Client: The target is a putative pterin-4-alpha-carbinolamine dehydratase: MSLADNKCIPCRGGVPPVPNDRAQALLKELGRGWSLNAQGHLERLFTFPDFAQALAFVNKVGAIAEAEGHHPDLYLAWGKVKVEIWTHKINGLTESDFYLAAKADREFEPFRATAS

The starting design is a 72-residue minibinder: GPPTLELVRRERVVNRNGQESWALTYRIRFGDRSYELTAFRRVGDDKPVIRKFAPASPDGEFAIRIPYPYDN

Co-folded model of the target and the binder:
């Protein structure tokens, strides 16, 4: 079972962020391209040959996030998409943030087969 | 030039937590090409879903931001 197979769970607030060692283990399990930015949010840059494929990826990630009830910030440009994920209610990371990141990675697989 | 956006469709959707959202579909035009972008806004909220087309980031690269302005 991969991280992408887990459902995102709504955060009730007052819950502590995942412990540091757990967050690092999850980040390692995600692997390629994900890092924590200066605000401690999950972030990855995805690249594509053109705007149409980048936009198609944005639409796929947006639909998954809406279905899961857990959403990223998305930044779109010609040939690239930045995905930024965190849990606003705790201003930190929950396991659902890592699950959404993994689902974005899974959505990227068909684009990777065509990327240069 | 920068792309243009026109809202062309608005649909109600419900996520798995029972929350209603507007699925807002925009037509994006670059010259002779057009594309569709769908972004989401909670029903009963007037917060903008898509921020303005930024001129390029400091390195000229990001054109469209789709922030999620609600609590996860």
């Amino acid at each position: 079972m991969s991280l992408a197979d887990n459902k995102c769970i709504p955060c009730r607030g007052g819950v502590p962020p995942v412990p540091n060692d757990r967050a690092q283990a999850l980040l390692k399990e995600l692997g390629r391209g994900w890092s924590l930015n200066a605000q401690g949010h999950l972030e990855r840059l995805f690249t594509f040959p053109d705007f149409a494929q980048a936009l198609a990826f944005v639409n796929k990630v947006g639909a998954i996030a809406e279905a899961e009830g857990h959403h990223p910030d998305l930044y779109l440009a010609w040939g690239k998409v930045k995905v930024e994920i965190w849990t606003h209610k705790i201003n930190g990371l929950t396991e659902s943030d890592f699950y959404l990141a993994a689902k974005a990675d899974r959505e990227f697989e068909p684009f990777r087969a065509t990327a240069s | 030039g920068p792309p243009t956006l026109e809202l062309v469709r608005r649909e109600r959707v419900v996520n798995r937590n029972g929350q209603e959202s507007w699925a807002l579909t925009y037509r994006i035009r670059f010259g002779d090409r057009s594309y569709e972008l769908t972004a989401f806004r909670r029903v009963g909220d007037d917060k903008p879903v898509i921020r303005k087309f930024a001129p390029a980031s400091p390195d000229g690269e990001f054109a469209i931001r789709i922030p999620y302005p609600y609590d996860n």

Where do they meet?

Consultant: The binder covers a helical surface that includes target Phe51, Leu55, Asn59 and Glu66, and pairs backbones with the strand carrying target Leu74 and Leu76. All structures and binding effects here are computed, not measured.

Client: In the first trial, could Gly60 to Gln cost the binder some grip?

Consultant: No, the predicted grip tightens. The loop glycine has no lasting contact, while glutamine brushes target Ala77 and Lys80, so its reach may help. This becomes the current lead.

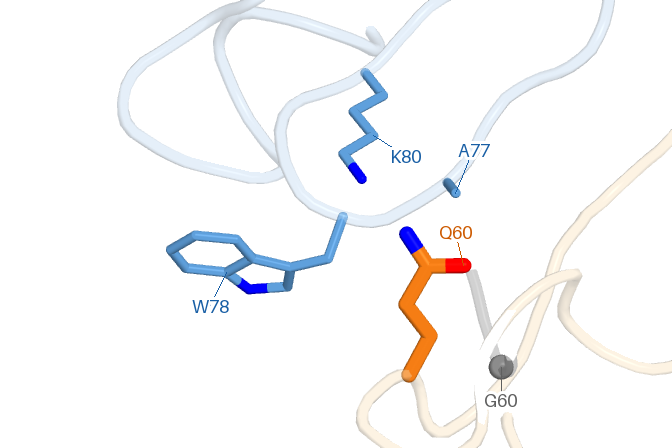
Gly60 to Gln, with the old residue gray, the new one orange, and target Ala77, Trp78 and Lys80 blue. Dashes in these pictures mark polar contacts in a single prediction; only those that persist from model to model count as bonds in the text.

Client: Does Phe40 to Asn outperform the current lead?

Consultant: No, it is predicted to underperform. The strand's phenylalanine lies against target Gly62, Ala63 and Glu66; with asparagine, no reliable pose emerges. That shallow helical patch probably needs a broad, nonpolar cover.

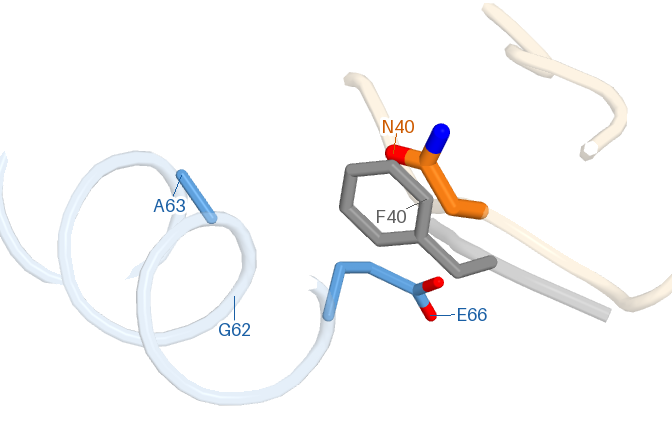
Phe40 to Asn, with target Gly62, Ala63 and Glu66.

Client: Would you keep Phe30 to Asn or drop it?

Consultant: Either way; predicted binding hardly shifts. This strand position loses its packing against target Phe51, which suggests that the contact is dispensable. Phe30 stays.

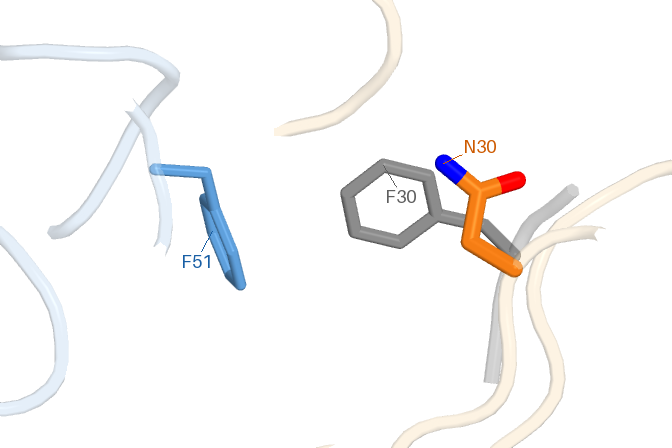
Phe30 to Asn, with target Phe51.

Client: Would you expect Glu36 to Gln to loosen the hold?

Consultant: Yes, the modelled hold loosens. Both residues hydrogen-bond to target Asn59 through the strand backbone, and binder Arg16 even gains a backbone bond to target Ala67. The contacts don't explain the loss.

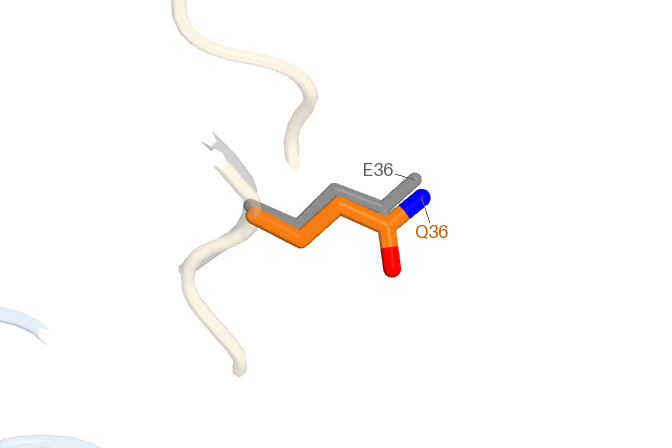
Glu36 to Gln on the binder.

Client: Could Glu36 to Ser cost some grip?

Consultant: Yes, the predicted grip loosens, although that bond to target Asn59 survives and binder Asp71 gains contact with target His88. Serine and glutamine both remove a negative charge, which may be what matters.

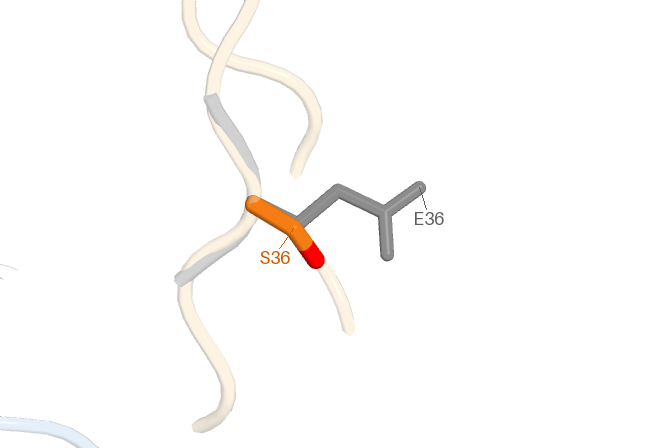
Glu36 to Ser on the binder.

Client: Is it correct to say that Ile64 to Ser outperforms the current lead?

Consultant: No, it is predicted to do far worse. Isoleucine both pairs backbones with target Leu76 and packs against it, whereas the serine variant cannot be placed confidently. A small polar side chain probably leaves the strand pairing unsupported.

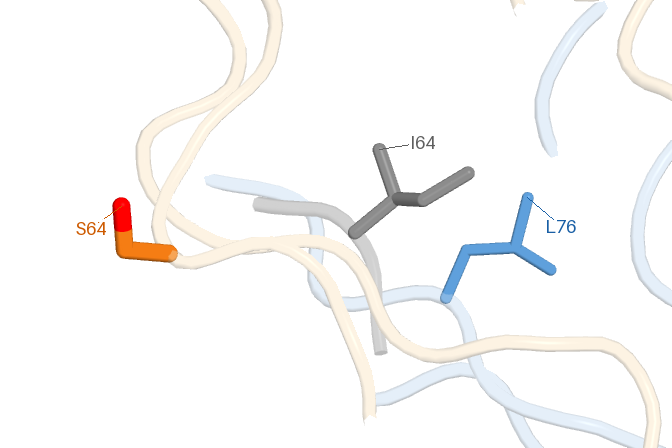
Ile64 to Ser, with target Leu76.

Client: Would you keep Phe62 to Tyr or drop it?

Consultant: Drop it; predicted binding suffers. The loop phenylalanine rests on target Phe51, while tyrosine only grazes target Leu76, Ala77 and Trp78. Binder Asn15 also loses contact with target Ala67. The added hydroxyl may sit poorly in these nonpolar surroundings.

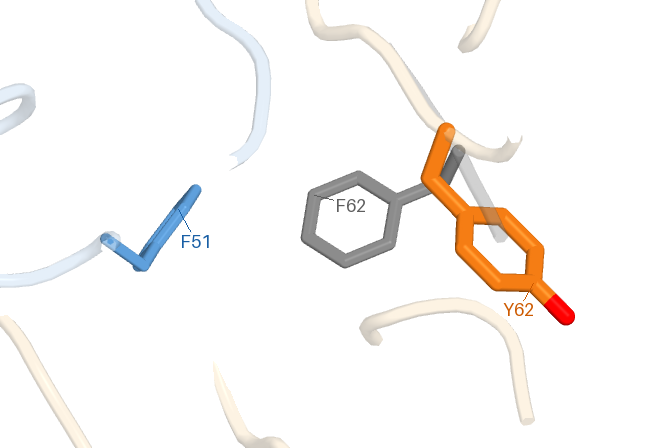
Phe62 to Tyr, with target Phe51.

Client: Would you expect Arg65 to Pro to loosen the hold?

Consultant: Yes, the predicted hold loosens sharply. Arginine forms a salt bridge with target Asp73 and lies against target Tyr75; proline leaves no dependable pose. It probably distorts the strand that pairs with the target.

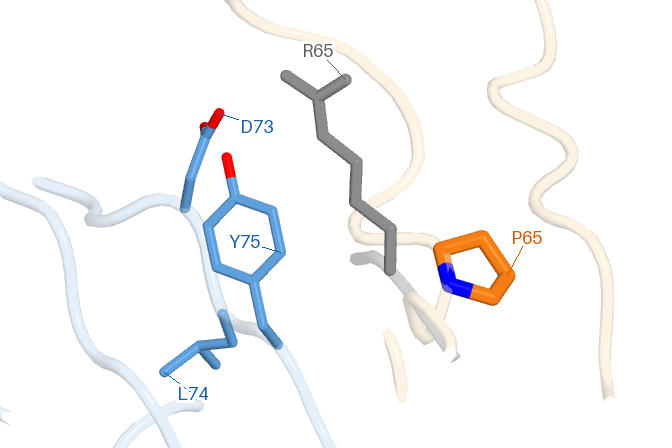
Arg65 to Pro, with target Asp73, Leu74 and Tyr75.

Client: Could Ser21 to Arg cost some grip?

Consultant: Yes, the computed grip loosens. This strand position trades a hydrogen bond to target Glu66 for a salt bridge and packing, but binder Phe40 loses contact with target Gly62 and Ala63. Arginine's bulk may displace the ring, costing more than the charge pair earns.

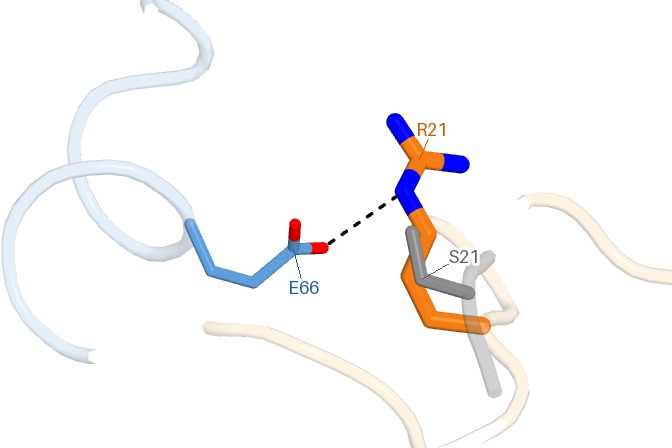
Ser21 to Arg, with target Glu66.

Client: Does Asn15 to Tyr outperform the current lead?

Consultant: No, it falls far short in the predictions. The strand's asparagine fits against target Ala67, and with tyrosine the placement becomes uncertain. There may be too little room for a ring.

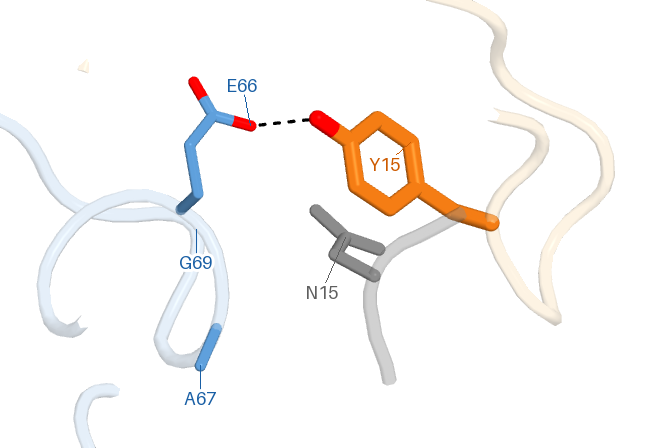
Asn15 to Tyr, with target Glu66, Ala67 and Gly69.

Client: Would you keep Tyr35 to Phe or drop it?

Consultant: Either way; predicted binding is about the same. Both rings reach from the strand to cover target Phe51, Ala52 and Leu55, so the hydroxyl seems unnecessary. Tyr35 stays.

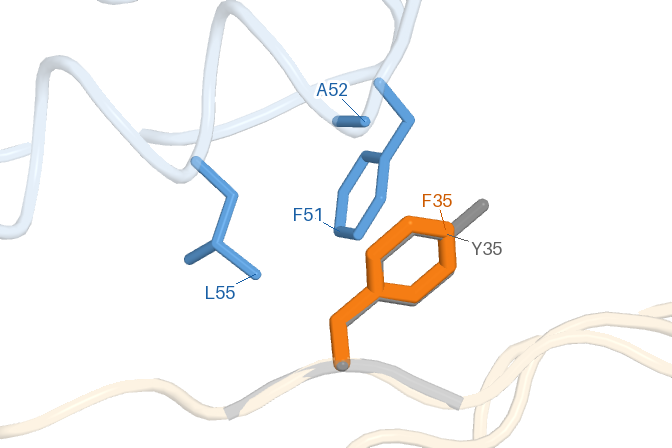
Tyr35 to Phe, with target Phe51, Ala52 and Leu55.

Client: Would you expect Glu36 to Arg to loosen the hold?

Consultant: Yes, the modelled hold loosens. The pose is too uncertain to tell whether the backbone bond to target Asn59 survives. All three replacements here fit a preference for negative charge, though no side-chain contact accounts for it.

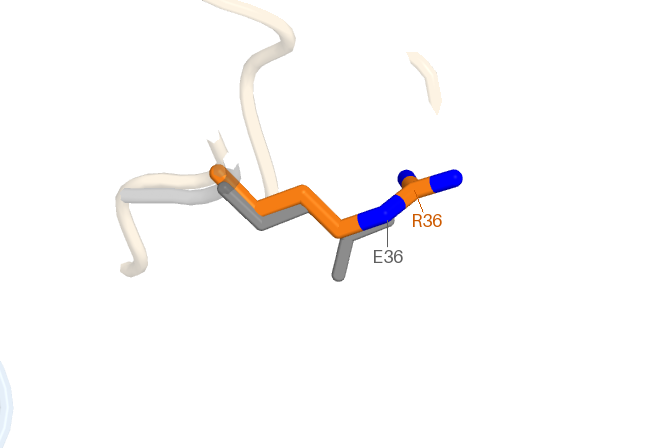
Glu36 to Arg on the binder.

Client: Could Pro67 to Val cost some grip?

Consultant: No, the predicted grip tightens. Proline only skims target Asp73, while valine packs against it. Binder Tyr68 loses its backbone bond to that aspartate, but binder Asn72 gains backbone bonds to target His88 and Lys89, and binder Asn15 bonds to target Glu66. Without proline's constraint, the loop may settle better. This becomes the current lead.

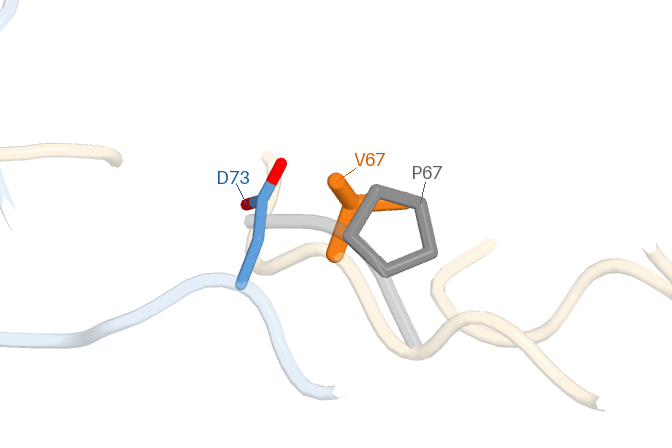
Pro67 to Val, with target Asp73.

Client: Is it correct to say that Ile64 to Glu outperforms the current lead?

Consultant: No, it is predicted to underperform. Glutamate keeps the pairing and packing with target Leu76, though contacts shift elsewhere, including losses at target Phe51 and Tyr75. Its carbon chain may substitute for isoleucine better than serine does, while its charge suits the leucine poorly.

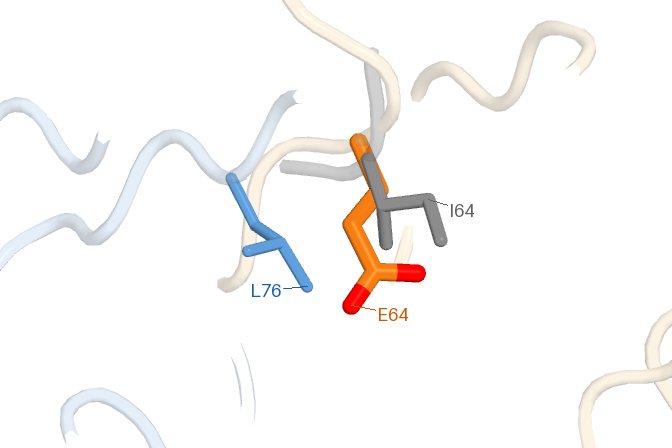
Ile64 to Glu, with target Leu76.

Client: Would you keep or drop Asn17 to His together with Arg65 to Glu?

Consultant: Keep the pair; predicted binding improves, making this the current lead. The loop asparagine only brushes target Lys7, Glu68 and Gly69, whereas histidine rests on target Pro10 and hydrogen-bonds to the backbone of target Glu68. Binder Glu65 gives up arginine's contacts with target Asp73 and Tyr75 and just grazes target Leu74. Histidine's contacts look useful, but neither replacement is tried alone, so neither gets the credit.

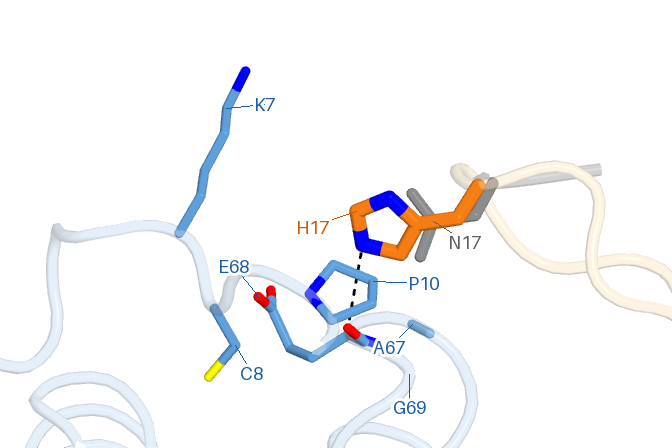
Asn17 to His, with nearby target residues including Lys7, Pro10 and Glu68.

Client: Would you expect Arg33 to Glu to loosen the hold?

Consultant: No, the predicted hold is essentially unchanged. Neither residue at this strand position touches the target consistently, which probably explains why reversing the charge matters little. Arg33 stays.

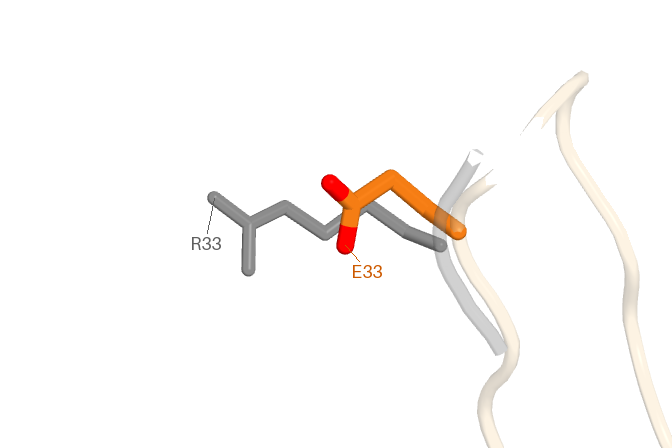
Arg33 to Glu on the binder.

Client: Could Phe62 to Pro cost some grip?

Consultant: No, the computed grip tightens. Packing against target Phe51 fades to light contact with target Phe51, Leu76 and Ala77. However, binder Gln60 now rests on target Trp78, and binder Arg51 gains a salt bridge to target Asp73 and a hydrogen bond to target Tyr75. Tyrosine loses the same packing, so proline may compensate by reshaping the loop. This becomes the current lead.

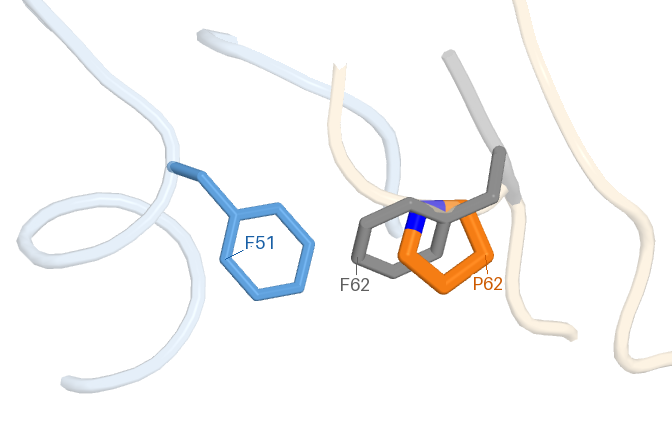
Phe62 to Pro, with target Phe51.

Client: Does Arg16 to Lys outperform the current lead?

Consultant: No, predicted performance is on par. Both form a salt bridge from the loop to target Glu68, so either positive side chain seems adequate. Lysine avoids arginine's close approach to target Lys7, with no evident benefit. Arg16 stays.

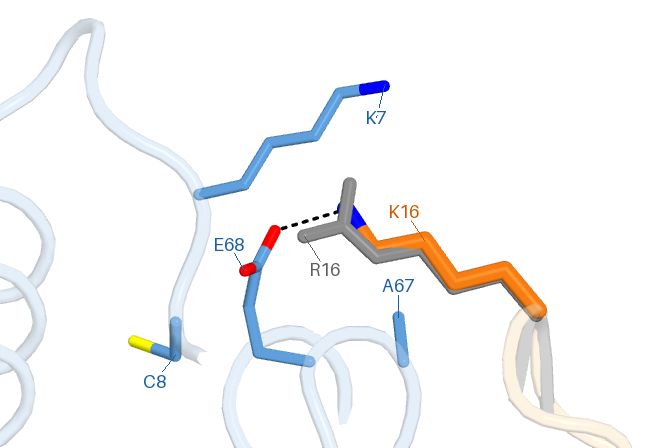
Arg16 to Lys, with target Lys7, Cys8, Ala67 and Glu68.

Client: Would you keep Gln19 to Arg or drop it?

Consultant: Either way; modelled binding hardly moves. Glutamine skims target Pro10, Glu66 and Gly69, and arginine finds no lasting partner, so this strand position seems peripheral. Gln19 stays.

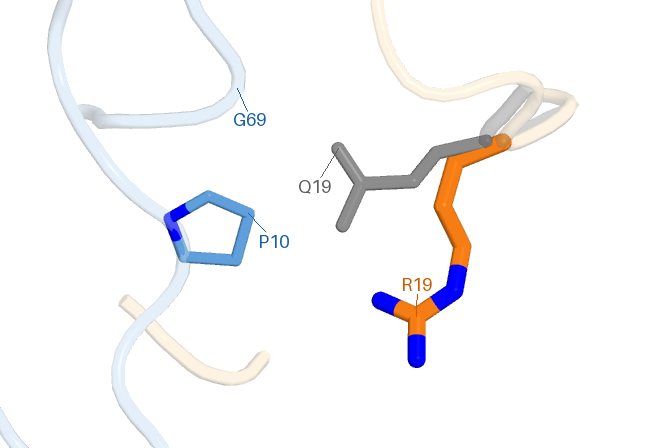
Gln19 to Arg, with target Pro10 and Gly69.

Client: Which design is best overall?

Consultant: The one combining Asn17 to His, Gly60 to Gln, Phe62 to Pro, Arg65 to Glu and Pro67 to Val. It is predicted to bind far better than the start, with a confidently modelled interface.

Its sequence is: GPPTLELVRRERVVNRHGQESWALTYRIRFGDRSYELTAFRRVGDDKPVIRKFAPASPDQEPAIEIVYPYDN

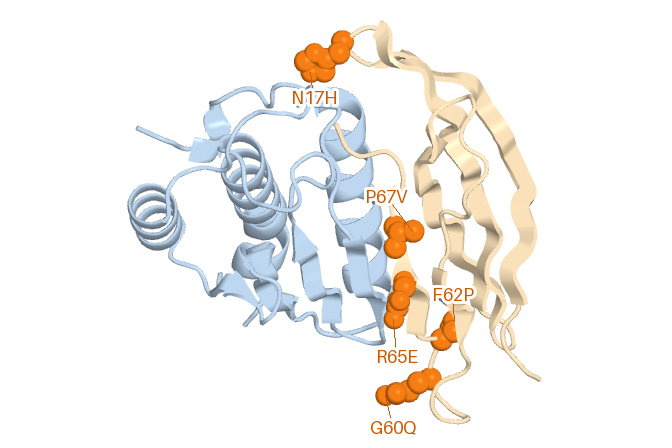
The final complex, with the target pale blue, the binder pale orange and the changed side chains as orange spheres.

Client: What does this target want from a binder?

Consultant: The predictions favor nonpolar cover for the target's helical surface, from binder Phe40, Leu37 and an aromatic ring at 35. They also favor hydrophobic strand residues, binder Ile64 and Ile66, paired with target Leu76 and Leu74.

Around that core, they favor compact binder residues at 15 and 21, glutamate at 36, and Gln60, Pro62 and Val67 in the loops, with His17 and Glu65 supported only as a pair. Either arginine or lysine serves at 16. The things to avoid in the binder are small polar residues at 40 or 64, negative charge at 64, bulk at 15 or 21, tyrosine at 62, proline at 65 and loss of the acid at 36.